Biochemist: The target is a polyketide cyclase from Pseudomonadota: MEHVRHISVFIARASDDVYEFAADPRNLPLWAAGLARSEVRQQGGAWIADAPFGQVTIRFAARNALGVLDHEVELASGLTVHNPMRVMPYGEGSEFVFSLFRQPGMTDEQFEADALAVEADLQRLKSLLGTATG

The starting design is a 91-residue minibinder: SLMKRRAERKARNILAQGLRAGLIPRETADRAEERLYAAVDILDSRGDVERAAEIGREVFEEIGREFELDVGQAIRMFAANVREEWEESQR

This is the structural model for those sequences.
């Protein structure tokens, strides 16, 4: 049983630029299909979004110089999902990694579907940022 | 078809979010999946985006009523996904 899959993409954009884009939770709807057509809004010290079956709270790691984009999603049930994510410089571009953990009770088909969704999200991110300014 | 497979995958991803959250039972997700796949079949065979989206709305509304969940985003996502996949298949 596969417990975790590290999914990555190369983005033809400087890692600082990729970090600034991805570290802003308001940009999630632009590339994360699960939040497509949703608004990420700030309430107090937390970021709130409408997910398919209810509201979620999103918390990113503190801003840092290491490219760490780890974030937690607290679901309406109270369950918290931890999403390790990081951007690293590579040549003139960036390597962007998302670590997908299998959740309890998830079938192989559901895990694979999630992995493909993450791959698609990363390809969207690549397409958005790999276009030079202009 | 590629459109059918992509639309089915996106439907599974919506349901998986409810399963991961512990908000919907597995048997509910399995039954919903079958109905959403039937909607994708209508899309694939007839290009009837509106009917496919309507079936999706009915499926999620039933879940929302049974489990007292806000399913608005699930409905919007499914409707957008079927429209986008149909439009992409026509290029």
């Amino acid at each position: 049983m596969e417990h975790v899959r590290h999914i990555s993409v190369f983005i033809a954009r400087a890692s600082d630029d990729v970090y600034e884009f991805a570290a802003d939770p308001r940009n999630l709807p632009l590339w994360a299909a699960g939040l497509a057509r949703s608004e990420v809004r700030q309430q107090g010290g937390a970021w709130i979004a409408d997910a398919p079956f209810g509201q979620v709270t999103i918390r990113f790691a503190a801003r840092n110089a290491l490219g760490v984009l780890d974030h937690e999603v607290e679901l309406a049930s109270g369950l918290t999902v931890h999403n390790p994510m990081r951007v690293m410089p590579y040549g003139e571009g960036s390597e962007f990694v998302f670590s997908l953990f299998r959740q309890p009770g998830m079938t192989d088909e559901q895990f694979e579907a999630d992995a493909l969704a993450v791959e698609a999200d990363l390809q969207r991110l690549k397409s958005l940022l790999g276009t030079a300014t202009g | 078809s590629l459109m059918k497979r992509r639309a089915e995958r996106k439907a599974r991803n919506i349901l998986a979010q409810g399963l991961r959250a512990g908000l919907i039972p597995r048997e509910t997700a399995d039954r919903a999946e079958e109905r959403l796949y039937a909607a994708v079949d209508i899309l694939d065979s007839r290009g009837d985006v509106e009917r496919a989206a309507e079936i999706g709305r009915e499926v999620f509304e039933e879940i929302g009523r049974e489990f007292e969940l806000d399913v608005g985003q699930a409905i919007r996502m499914f409707a957008a996904n079927v429209r986008e996949e149909w439009e992409e298949s026509q290029r």

Where do they meet?

Structural biologist: Mainly at the target's Pro52–Phe53 loop, which the binder's first, third and fourth helices surround with largely nonpolar side chains. All structures and binding changes here are computed, not measured.

Biochemist: Binder Gln73, on helix 4, touches target Asp50, Ala51 and Pro52 and hydrogen-bonds to the target's Ala36 backbone. Predict how Gln73→Asn affects complex formation.

Structural biologist: It is predicted to be disfavoured, so the starting design remains the current lead. No reliable pose emerges to explain why.

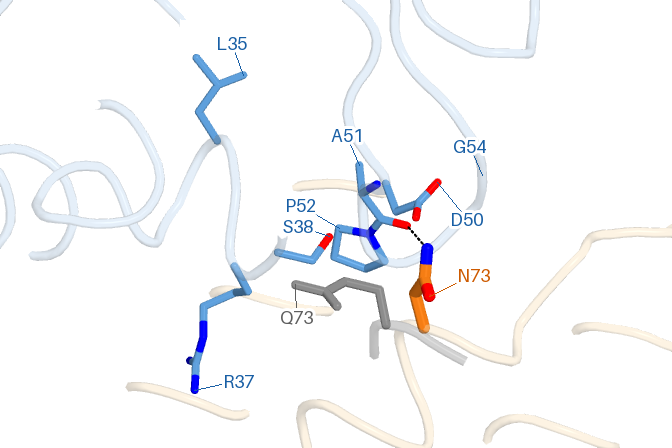
Gln73→Asn beside target Asp50, Ala51 and Pro52, with the old side chain gray, the new one orange and target residues blue. Dashes in these pictures mark polar contacts in a single prediction; some don't hold up in repeat predictions, and the text doesn't count them.

Biochemist: Binder Gln17, on helix 1, rests against target Pro52. Can I order Gln17→Ala without losing binding?

Structural biologist: Yes, predicted binding improves, making this the current lead. Alanine still touches Pro52, and binder Asn81 gains a hydrogen bond to target Arg37, though contacts with target Ser77, Gln103 and Leu116 disappear. A smaller side chain may let the loop settle better.

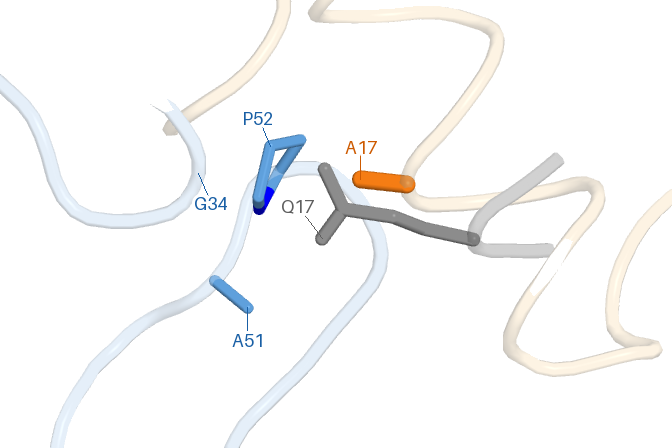
Gln17→Ala beside target Gly34, Ala51 and Pro52.

Biochemist: Suppose I change that hydrogen-bonding residue with Asn81→Asp. What happens?

Structural biologist: Modelled binding decreases. Aspartate forms a salt bridge with target Arg37, but binder Ile14 and Leu69 leave target Phe53, perhaps costing more than the charge pair earns.

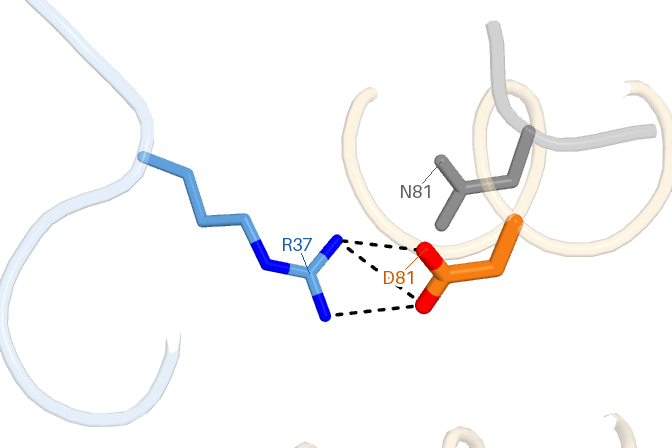
Asn81→Asp beside target Arg37.

Biochemist: Binder Ile14 contacts target Phe53, Gly18 grazes it, and binder Glu84 pairs with target Arg37. What is the expected effect of Ile14→Leu + Gly18→Tyr + Glu84→Asp?

Structural biologist: They are expected to diminish binding greatly, leaving no dependable pose. Tyrosine could crowd Phe53, but this round cannot separate the substitutions.

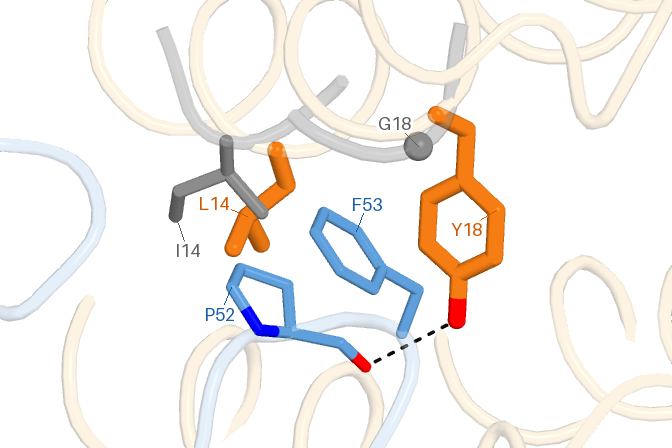
Gly18→Tyr + Ile14→Leu beside target Pro52 and Phe53.

Biochemist: Binder Gln73, Ala74 and Met77 all touch target Pro52, with Ala74 making a backbone-to-backbone hydrogen bond. Tag Gln73→Ile + Ala74→Tyr + Met77→Ile as better, worse or tie.

Structural biologist: Far worse in the prediction, without a credible pose. A ring at 74 might obstruct that close backbone approach, though any of the three could contribute.

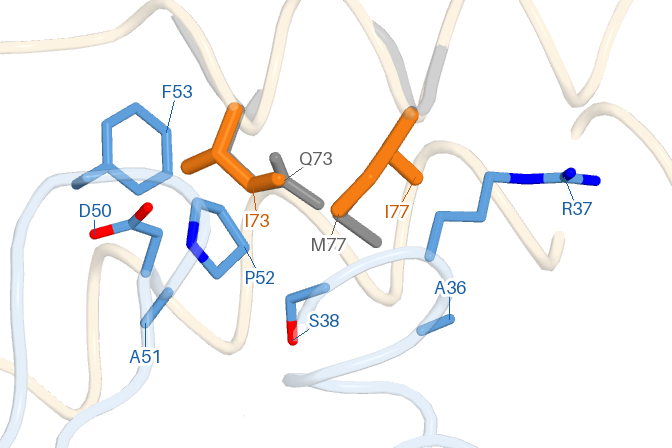
Gln73→Ile + Met77→Ile, laid onto the earlier pose, near target Arg37, Pro52 and Phe53.

Biochemist: Binder Asn13, on helix 1, only brushes target Ala33 and Ala117. Is Asn13→Arg safe to order?

Structural biologist: No, binding is predicted to drop. Arginine settles against target Ala117, which doesn't explain the loss.

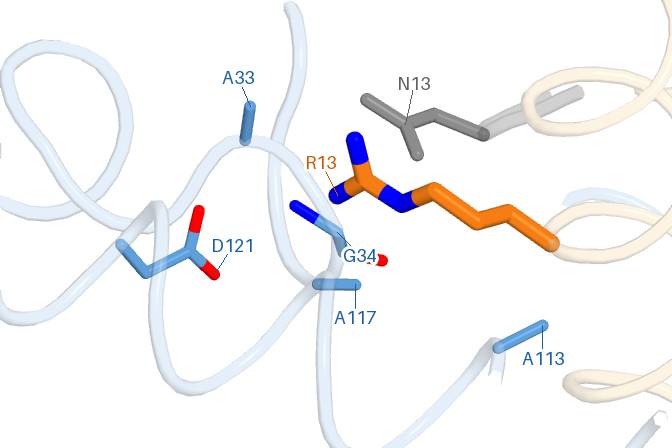
Asn13→Arg near target Ala33, Ala117 and Asp121.

Biochemist: In the current lead, Gln73 hydrogen-bonds to the target's Arg37 backbone and touches its Ala51 and Pro52. What happens with Gln73→Lys?

Structural biologist: Computed binding decreases sharply. Lysine keeps those contacts and adds target Ser38 and Asp50, so lost contacts aren't the explanation. Confining a charged amine there may be costly.

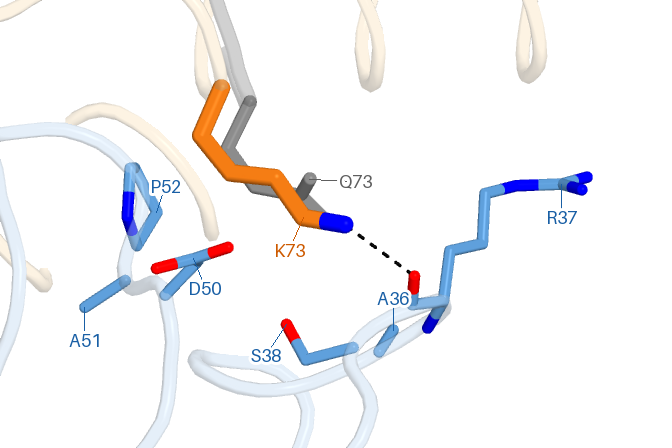
Gln73→Lys among target Arg37, Ser38, Asp50 and Pro52.

Biochemist: Binder Glu84, on helix 4, makes that salt bridge with target Arg37. Briefly, what should I expect from Glu84→Arg?

Structural biologist: It is expected to diminish binding. Two positive charges now sit together and probably repel, and binder Asn81 loses its hydrogen bond to Arg37.

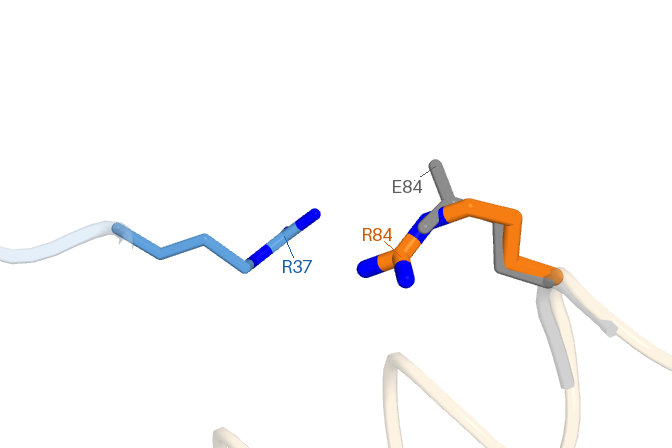
Glu84→Arg beside target Arg37, with the old binder laid onto the new pose.

Biochemist: Binder Arg26 skims target Glu109 and Gln110, while binder Leu69 and Asn81 meet target Phe53 and Arg37, respectively. Is Arg26→His + Leu69→Phe + Asn81→Gln better, worse or a tie?

Structural biologist: Much worse, as modelled. The binder's placement becomes uncertain, and no single substitution can be blamed.

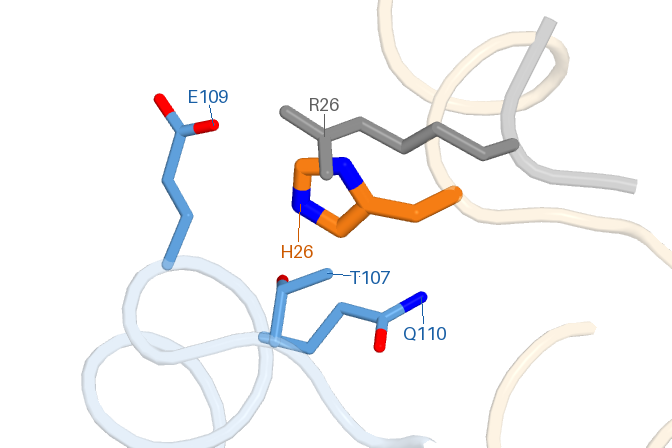
Arg26→His near target Thr107, Glu109 and Gln110.

Biochemist: Binder Leu69 and Val71 lie against target Phe53, and binder Gln73 against target Ala51 and Pro52. Predict the outcome of Leu69→Arg + Val71→Ile + Gln73→His.

Structural biologist: Complex formation is predicted to be strongly disfavoured, with no trustworthy pose. Putting a charge into the nonpolar patch around Phe53 is one possible cause.

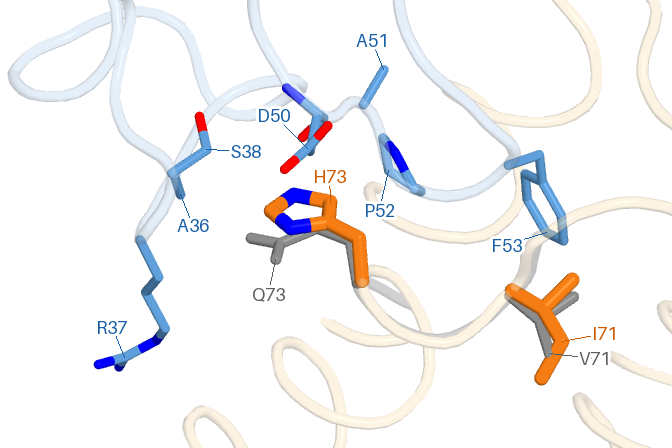
Gln73→His + Val71→Ile, laid onto the earlier pose, near target Asp50, Pro52 and Phe53.

Biochemist: Binder Ala21, in the loop after helix 1, touches target Leu75. Can I order Ala21→Tyr without losing binding?

Structural biologist: Yes, predicted binding improves greatly, and it joins Ala17 in the current lead. Tyrosine lies against target Val73, Leu75 and Val81, with a backbone hydrogen bond to target Asp114. Binder Ala17, Leu19 and Arg20 also gain packing. The ring probably covers a hydrophobic patch too wide for alanine.

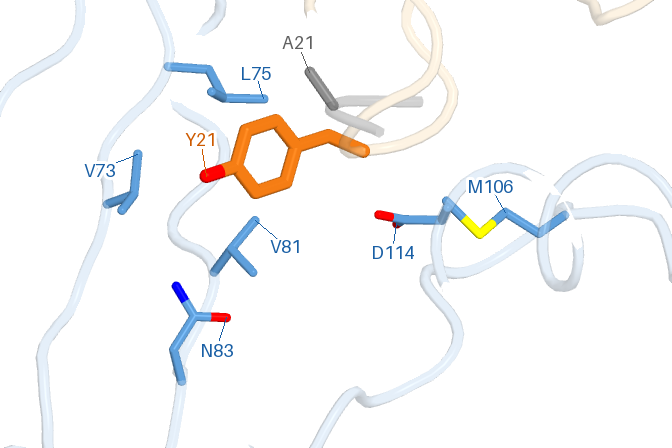
Ala21→Tyr near target Val73, Leu75, Val81 and Asp114, with the old binder laid onto the new pose.

Biochemist: Binder Gln73 now touches target Asp50, Ala51 and Pro52, while binder Ile24 and Asn81 lack lasting contacts. What happens with Ile24→Phe + Gln73→Asn + Asn81→Asp?

Structural biologist: Modelled binding decreases steeply. Phenylalanine reaches target Phe53, asparagine bonds to the target's Ala51 backbone, and aspartate pairs with target Arg37. However, binder Ala17, Leu19 and Arg20 lose their newly gained packing, which may matter more.

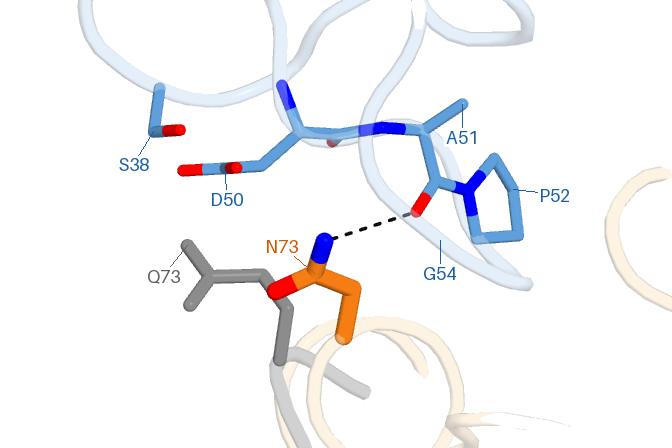
Gln73→Asn beside target Asp50, Ala51 and Pro52.

Biochemist: Binder Phe60, on helix 3, presses on target Phe53, binder Leu23 grazes it, and Gln73 adjoins target Asp50. What is expected from Leu23→Ser + Phe60→Ser + Gln73→Asp?

Structural biologist: Binding is expected to diminish severely, with no convincing pose. The serines could strip Phe53 of nonpolar cover, and aspartate could repel Asp50.

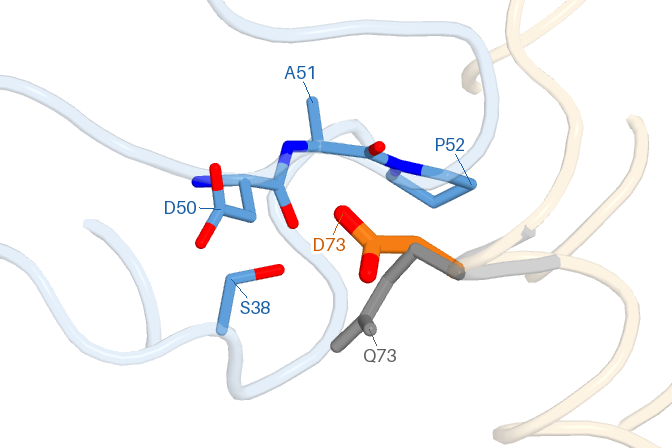
Gln73→Asp, laid onto the earlier pose, near target Ser38, Asp50 and Pro52.

Biochemist: Binder Leu15, on helix 1, has no consistent target contact. How would you tag Leu15→Phe?

Structural biologist: Far worse, by prediction. The ring reaches target Phe53, but binder Ala17 loses both Pro52 and Phe53, suggesting that the added bulk displaces the loop.

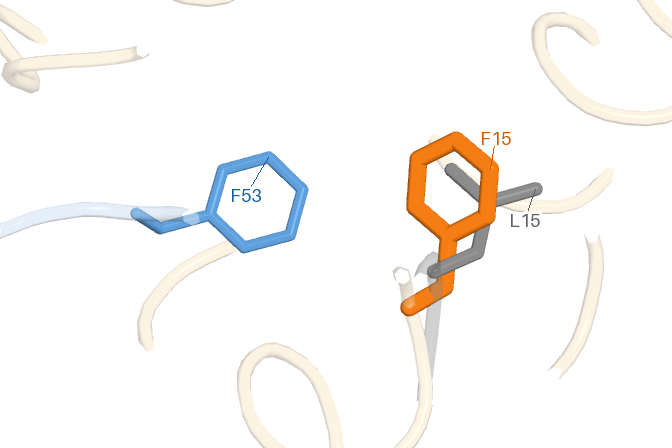
Leu15→Phe beside target Phe53, with the old binder laid onto the new pose.

Biochemist: Binder Ala17 touches target Gly34, Pro52 and Phe53, binder Tyr21 covers the hydrophobic patch, and Gln73 lies along target residues 50–52. Predict the outcome of Ala17→Gln + Tyr21→Asp + Gln73→Lys.

Structural biologist: Complex formation is predicted to be heavily disfavoured, and the pose is unresolved. This removes both earlier gains and adds a lysine that hurt alone, so all three plausibly contribute.

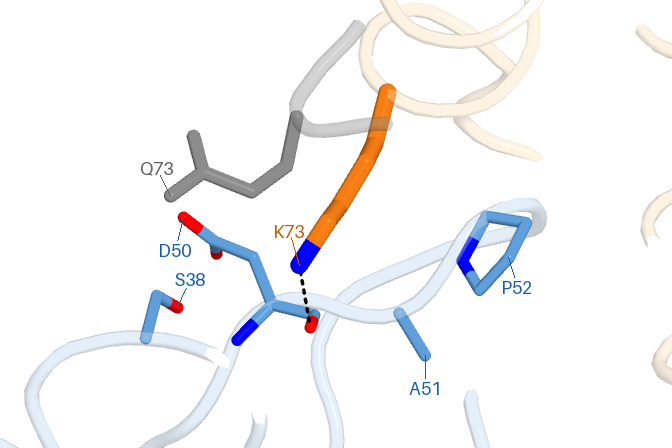
Gln73→Lys near target Ser38, Asp50 and Pro52.

Biochemist: Binder Met77, on helix 4, contacts target Ala36 and Pro52. Can I safely order Met77→Trp?

Structural biologist: No, predicted binding drops. Tryptophan adds target Ala33, Gly34 and Arg37, but the pose shifts and binder Ala17, Leu19 and Arg20 each lose a contact. The ring may be too large for the existing fit.

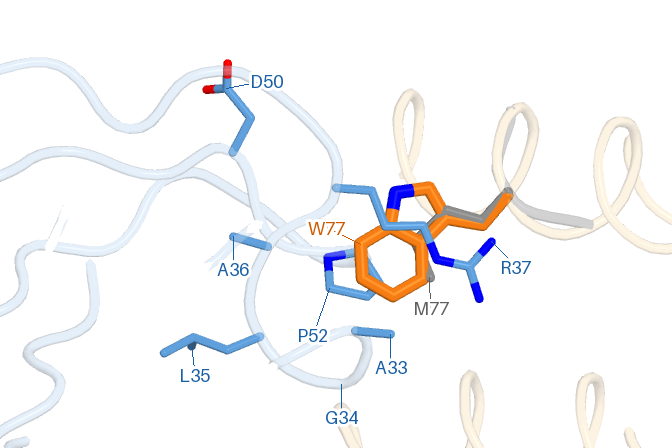
Met77→Trp near target Gly34, Ala36, Arg37 and Pro52, with the old binder laid onto the new pose.

Biochemist: Binder Asn13 brushes target Ala33 and Arg124, binder Gln73 still meets target residues 50–52, and binder Ala80 has no stable partner. What happens with Asn13→Arg + Gln73→Asn + Ala80→Glu?

Structural biologist: Computed binding increases, and this becomes the current lead. Arginine hydrogen-bonds to the target's Pro29 backbone and touches its Ala36 and Arg124, despite the latter's like charge. Asparagine bonds to the target's Asp50 and Ala51 backbones, while glutamate just reaches target Arg37. The new hydrogen bonds may help, but Asn13→Arg and Gln73→Asn each hurt alone in earlier leads, so context seems to matter and none gets individual credit.

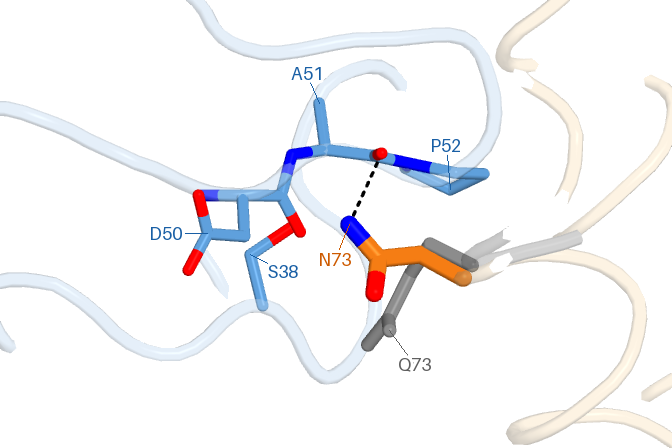
Gln73→Asn near target Ser38, Asp50, Ala51 and Pro52.

Biochemist: Which design is best overall?

Structural biologist: That one, carrying Asn13→Arg + Gln17→Ala + Ala21→Tyr + Gln73→Asn + Ala80→Glu. Its interface is confidently modelled, and its predicted binding is far better than the start's. Its sequence is: SLMKRRAERKARRILAAGLRYGLIPRETADRAEERLYAAVDILDSRGDVERAAEIGREVFEEIGREFELDVGNAIRMFAENVREEWEESQR

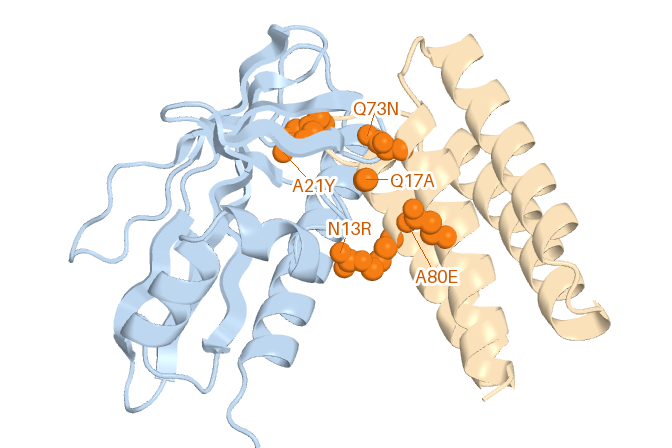
The final complex, with the target pale blue, the binder pale orange and side chains that differ from the start as orange spheres.

Biochemist: What does this target want from a binder?

Structural biologist: The predictions favour a snug nonpolar cradle for target Pro52 and Phe53, built from binder Ile14, Phe60, Val71, Ala74 and Met77, with backbone hydrogen bonds from binder Asp70 and Ala74. The clearest gains come from a small side chain at binder position 17 and an aromatic one at 21, facing target Val73, Leu75 and Val81.

At the polar edge, they favour binder Asn81 and Glu84 beside target Arg37, and a neutral amide at binder 73, with asparagine succeeding only alongside Arg13 and Glu80. On the binder, they disfavour lysine at 73, aspartate at 81, arginine at 84, and bulky rings at 15 or 77, which add contacts of their own while disturbing the packing around Ala17.